The starting design is an antibody Fv modelled against a SpoVG family protein from an unclassified Candidatus Peregrinibacteria organism. All structures here are computed, and every statement about binding is a prediction from a modelled interface, not a measurement.

Target: MTDFQISDVRIIPVHPNGGLVAFASCIINRKLYLSSIAIHKKLDGSGLRLTYPTKKGSGKDFTIFHPLEPSLSKTMEEAVFAEYQRLYD

Starting design: VH: EVQLQQSGAELVRAGSSVKMSCKASGYTSTNYVMNWVKQRPGQGLEWIGYIVSETGITKYNEKFKGKTTLTVDKSSSTAYMQLRSLTSEDSAVYFCARRLYATSPGILKYWGQGTTLTVSS VL: DIQMTQTTSSLSASLGDRVTISCRASQDIEIDLNWYQQKPDGTVSLLIYYADRLHSGVPSRFSGSGSGTDYSLTISNLEQEDIATYFCQQGDTPPFTFGGGTKLEIK

Numbering runs sequentially along each chain. Binder residues are marked VH or VL, and unmarked residues belong to the target. VH gathers around the loop containing D44, G45 and S46, and also reaches L48, F81, Q85 and D89. VL lies along the helical surface from P70 to E78. Each mutant is compared with the parent sequence, meaning the best design so far.

What's the verdict on VH I57R, VH P105Y and VL I31F? Strongly unfavourable, with much weaker predicted binding. In the parent sequence, VH I57 rests on D44, VH P105 grazes K42 and S46, and VL I31 fits against P70, S71 and K74. All three replacements are bulkier, so crowding is plausible, but the mutant has no reliable placement from which to tell.

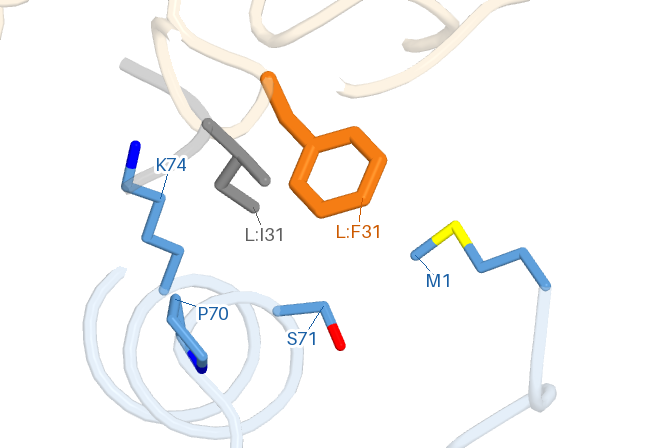
VL I31F beside P70, S71 and K74, with the old side chain gray, the new one orange and target residues blue. In every panel, a dashed line is a polar contact in that particular model; the text counts only contacts that most of the models share.

Is the mutant with VH S29K and VH L100N worse at binding than the parent sequence? No, it is predicted to be better. In CDR-H1, VH S29 hydrogen-bonds to D89, whereas the lysine lies against that residue and bonds to its backbone. In CDR-H3, asparagine keeps the leucine's contact with Q85 and adds a hydrogen bond, a natural pairing of two amides. Either change could be responsible, and both carry forward.

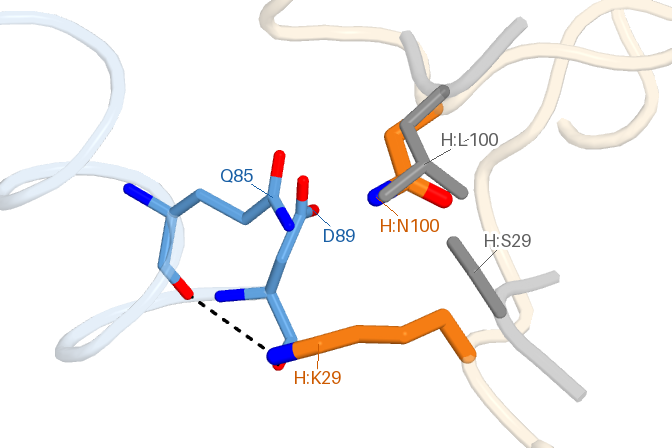
VH S29K and VH L100N with Q85 and D89.

Is binding lost with VL Y50D and VL R53T? Yes, predicted binding declines sharply, and the changes are dropped. In the parent's CDR-L2, VL Y50 leans on K74, while VL R53 hydrogen-bonds to T75 and the S71 backbone and forms a salt bridge with E78. The mutant's position is uncertain, but these short replacements probably cannot match the ring's surface or the arginine's reach.

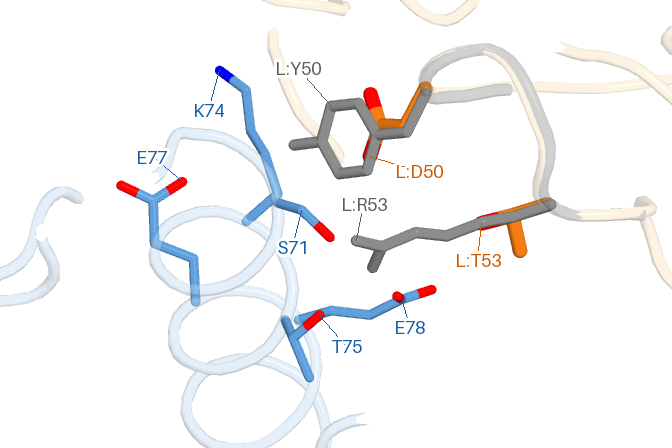
VL R53T and VL Y50D overlaid on the parent's pose, near S71, K74, T75 and E78.

Do VH A102N, VL Y49T and VL R53D strengthen, weaken or preserve binding? They weaken it greatly, by this estimate. The parent sequence has VH A102 against Q85, and both VL R53 and the framework residue VL Y49 bonded to E78. No dependable pose emerges for the mutant. An aspartate facing E78 could turn attraction into repulsion, though the other changes may also contribute.

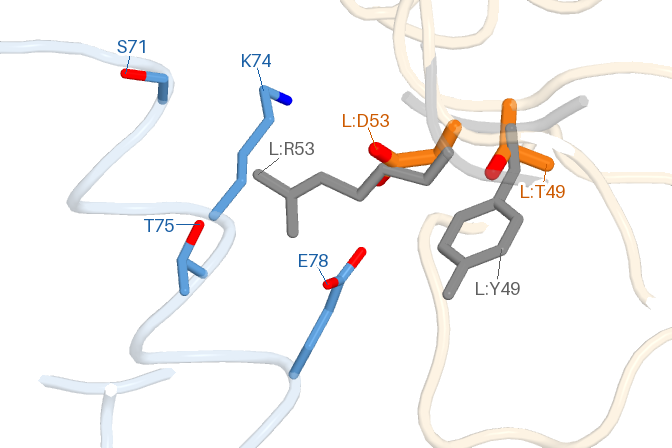
VL R53D and VL Y49T with S71, K74, T75 and E78.

What's the verdict on VH Y27F and VH I57V? Neutral, with predicted binding about the same. Neither ring at VH 27 makes lasting contact with the target. VH I57 only brushes D44 and G45, and valine settles against D44, while VH N100 loses its packing on Q85. These conservative swaps seem to matter little, and the parent sequence stays.

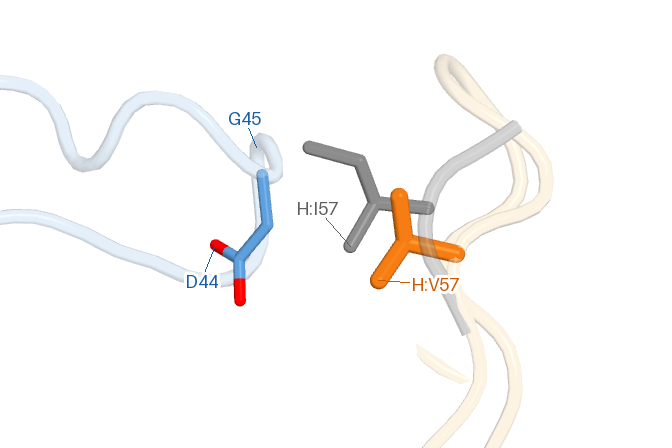
VH I57V beside D44 and G45.

Does the mutant with VH K29S, VH N100D and VL E30G bind less well than its parent? Yes, it is predicted to be worse. The restored serine still bonds to D89 but lacks the lysine's packing. Aspartate touches Q85 without the asparagine's hydrogen bond, and glycine gives up the contact of VL E30 with P70. VH Y101 also loses its bond to the G47 backbone. A new salt bridge from VH E54 to K41 apparently does not compensate.

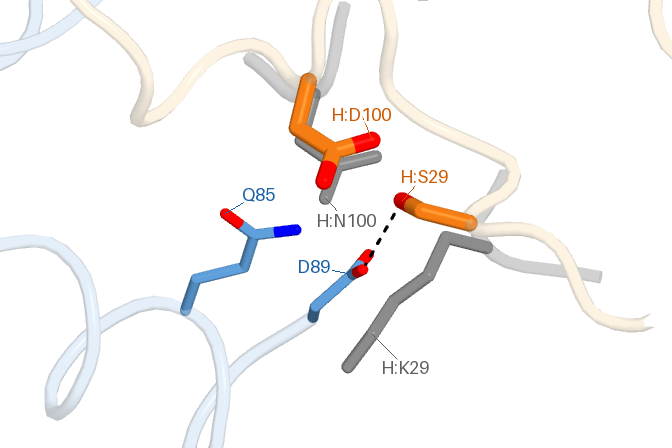
VH K29S and VH N100D with Q85 and D89.

Is binding lost with VH Y50W, VH Y101T and VL Y49F? No, it's roughly preserved in the model, and the parent sequence is kept. Tryptophan covers S46 as VH Y50 does. Threonine retains S46 but gives up the contacts of VH Y101 with G47 and L48, and phenylalanine lacks the hydroxyl that bonds VL Y49 to E78. Added packing on S46 from VH V33 and VH V52 may offset these losses.

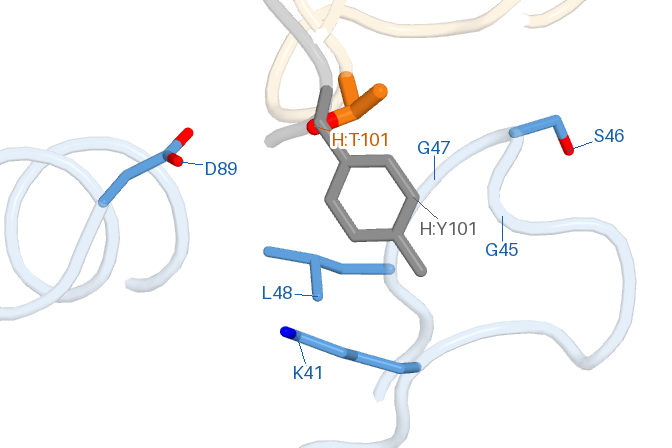
VH Y101T with G45, S46, G47 and L48.

What is the best estimate for VL Y50K and VL R53S: stronger, weaker or unchanged binding? Much weaker, by this estimate. Neither new side chain holds the target, so the ring's contact with K74 and the arginine's bonds to S71, T75 and E78 disappear. Lysine may also be repelled by K74. The Fv shifts, rearranging its contacts around D44 to S46 and losing the bond from VH R99 to the S46 backbone.

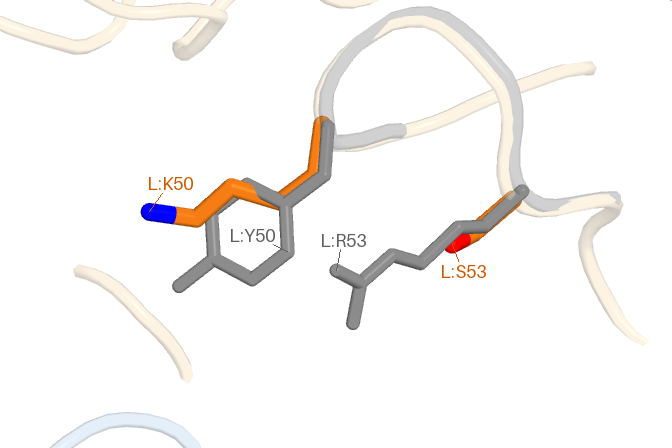
VL R53S and VL Y50K, with the parent overlaid on the mutant's pose.

What's the verdict on VH Y101H, VL D32E and VL Y50E? Very unfavourable, with far weaker predicted binding. In the parent sequence, VH Y101 spans S46 to L48, VL D32 forms a salt bridge with K74, and VL Y50 packs against that same lysine. The mutant cannot be placed with confidence, so the cause is unclear, but offering K74 more negative charge is evidently not enough here.

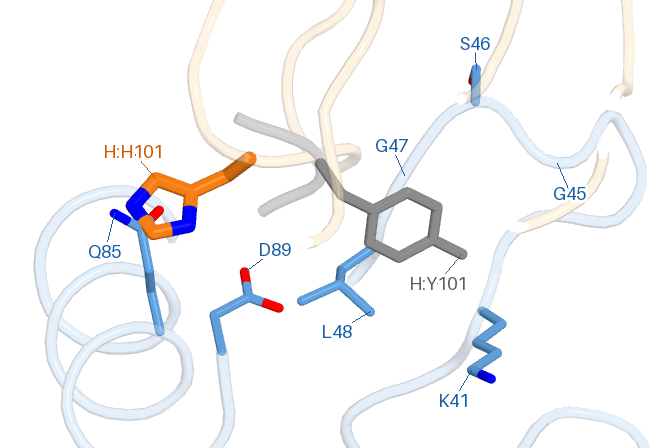
VH Y101H overlaid on the parent's pose, near K41, S46, G47 and L48.

Is the mutant with VH T55N, VH Y101W and VH P105S a poorer binder than the parent sequence? No, it is predicted to be a better one. In CDR-H2, asparagine reaches the D44 backbone, where threonine has no steady contact. Tryptophan trades the tyrosine's contacts with S46 and G47 for packing on K41 and Y84 and a bond to the G45 backbone, while keeping L48. Serine gives up the proline's faint contacts, and VH A102 now packs and pairs backbones with L48. The broader ring and a freer CDR-H3 may both help, and all three changes carry forward.

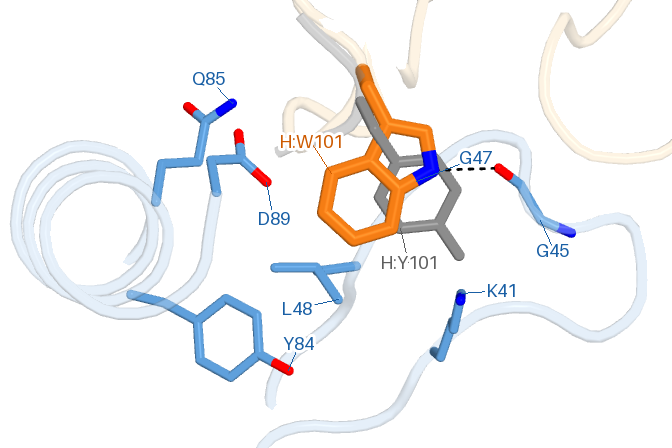
VH Y101W with K41, G45, L48 and Y84.

Is binding lost with VH V52A and VL R53L? Yes, it falls steeply in the prediction. Alanine keeps the valine's contact with G45 but not S46. Leucine can form none of the arginine's side-chain bonds to S71, T75 and E78, and the neighbouring links from VL D32 to K74 and VL Y49 to E78 vanish too. This suggests that the arginine steadies the wider VL contact, although it is not changed alone.

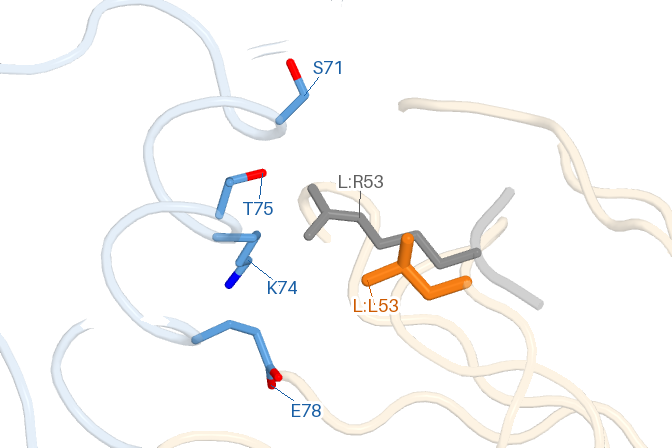
VL R53L with S71, K74, T75 and E78.

Would VL D32I and VL Y50L strengthen, weaken or preserve binding? They weaken it markedly, by this estimate. Isoleucine touches K74 in place of the aspartate's salt bridge. Leucine also touches K74, but misses E78, which the tyrosine covers in this parent sequence. Despite some new CDR-H3 contacts, the bonds from VH N100 to Q85 and VH A102 to L48 are lost, so the cost may be spread across both chains.

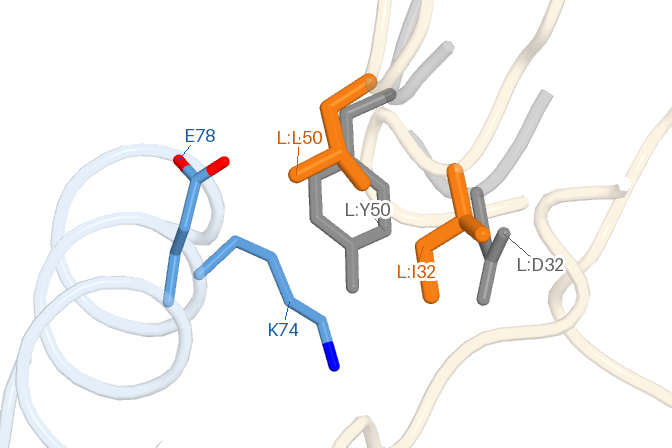
VL Y50L and VL D32I with K74 and E78.

What's the verdict on VH E54L and VL Y50L? Unfavourable, with weaker predicted binding. Neither residue at VH 54 holds the target steadily, while leucine at VL 50 again keeps K74 and loses E78. The missing ring is therefore the likelier cause. The drop is smaller than in the previous mutant, hinting that VL D32I adds a cost of its own there.

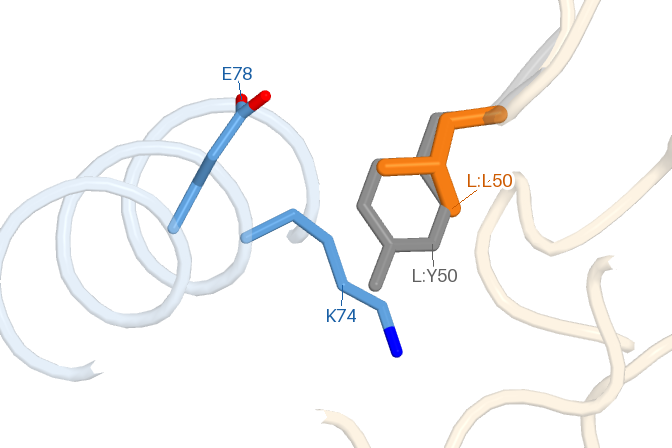
VL Y50L with K74 and E78.

Is the mutant with VH N31R and VH I57N worse at binding than the parent sequence? No, the model rates it better. VH N31 has no steady contact, but arginine reaches D89 to form a salt bridge, despite coming near the positive K41. At VH 57, asparagine replaces plain packing on D44 with a hydrogen bond to its backbone. Both give polar target groups a suitable partner, and they carry forward together.

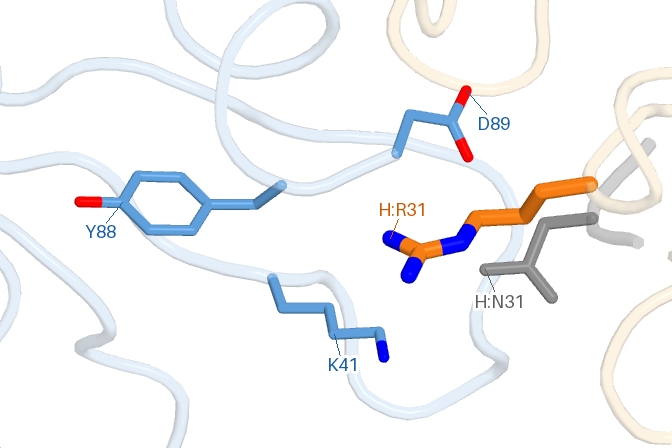
VH N31R with K41, Y88 and D89.

Is binding lost with VH R99Q, VH N100F and VL D52E? Yes, predicted binding declines. Glutamine only skims S46, without the arginine's bond to its backbone, and phenylalanine cannot replace the asparagine's bond to Q85. VH W101 also loses Y84, and VH A102 its packing on L48. VL 52 has no lasting target contact either way, which points to the CDR-H3 changes.

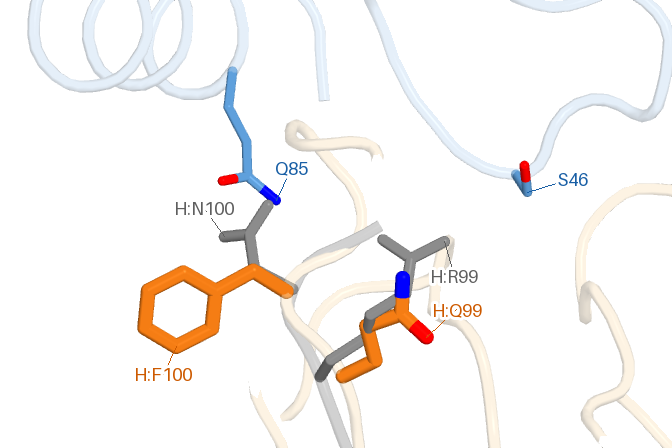
VH R99Q and VH N100F with S46 and Q85.

By the best estimate, do VH R99K, VL D32V and VL Y49H strengthen, weaken or preserve binding? They are predicted to strengthen it, and all three carry forward. Lysine keeps the bond to the S46 backbone and histidine keeps the bond to E78, while valine gives up the salt bridge and hardly meets K74. VH R31 loses its bridge to D89, and VH A102 its contact with F81. However, VH V33 gains packing on S46, VH Y50 bonds to S46, and the VH S104 backbone bonds to K42. A closer fit around the target loop may outweigh the losses.

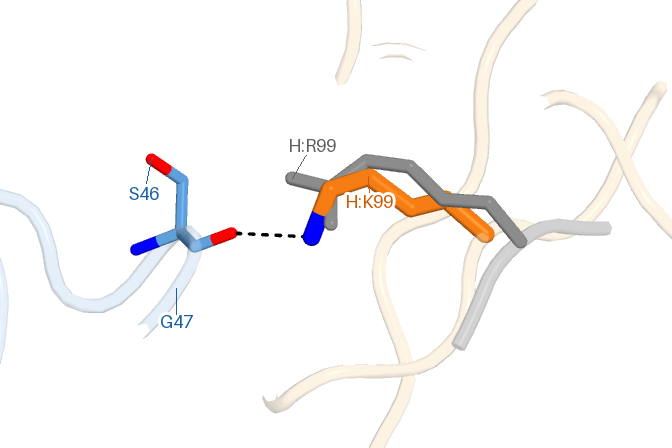
VH R99K with S46 and G47.

What's the verdict on VH N100Y, VH A102I and VH T103V? Unfavourable, as predicted binding weakens. Tyrosine loses the asparagine's bond to Q85. Isoleucine keeps the alanine's contacts and adds F81, while valine, like the threonine, only grazes the loop. Although VH R31 regains D89, VH W101 loses its packing on Y84 and Q85, perhaps displaced by its bulkier neighbours. The parent sequence stands.

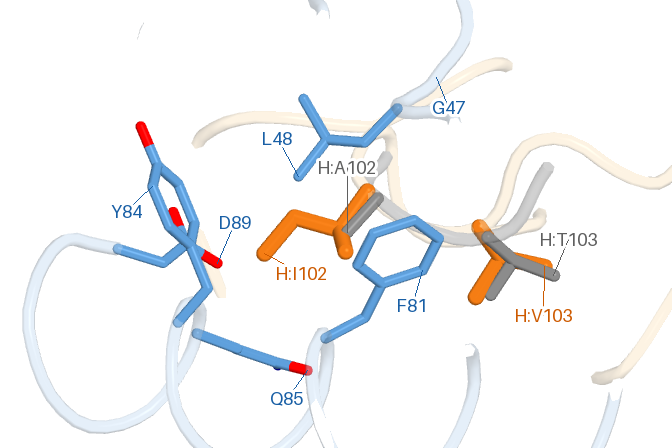
VH A102I and VH T103V with L48, F81, Y84 and Q85.

The best design overall carries VH S29K, N31R, T55N, I57N, R99K, L100N, Y101W and P105S, together with VL D32V and Y49H. It is predicted to bind far better than the starting design, with a confidently modelled interface.

Final design: VH: EVQLQQSGAELVRAGSSVKMSCKASGYTKTRYVMNWVKQRPGQGLEWIGYIVSENGNTKYNEKFKGKTTLTVDKSSSTAYMQLRSLTSEDSAVYFCARKNWATSSGILKYWGQGTTLTVSS VL: DIQMTQTTSSLSASLGDRVTISCRASQDIEIVLNWYQQKPDGTVSLLIHYADRLHSGVPSRFSGSGSGTDYSLTISNLEQEDIATYFCQQGDTPPFTFGGGTKLEIK

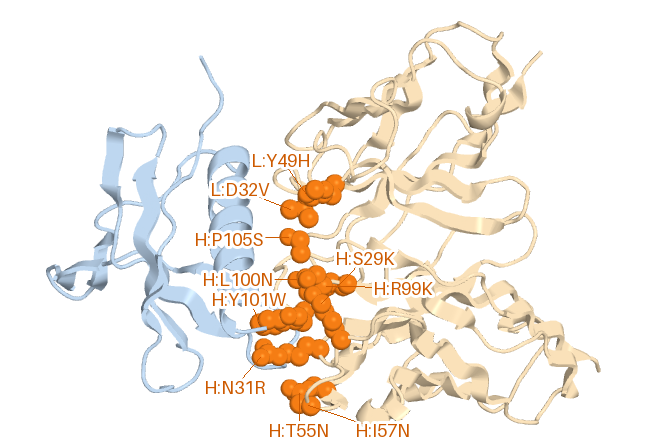
The whole final complex, with the target pale blue, the binder pale orange and side chains that differ from the start as orange spheres.

So what does this target want from a binder? Along the helical surface, the predictions favour arginine at VL 53, bonding to S71, T75 and E78, and tyrosine at VL 50, covering K74 and E78. Every mutant replacing either fares worse, though always with other changes present. VL I31 supplies compact packing on P70, S71 and K74, and histidine or tyrosine at VL 49 can bond to E78. The salt bridge to K74 appears dispensable in at least one setting.

At the loop, the predictions favour hydrogen bonds to the backbone, from asparagines at VH 55 and 57 to D44 and from lysine or arginine at VH 99 to S46, with VH V33, Y50 and V52 packed around it. In CDR-H3 they favour asparagine at VH 100 for Q85, tryptophan at VH 101 against L48, Y84, Q85 and D89, and a small alanine at VH 102 pairing backbones with L48. The choices to avoid, on these predictions, are shorter or acidic replacements at VL 50 and 53, and an aromatic or acidic residue at VH 100.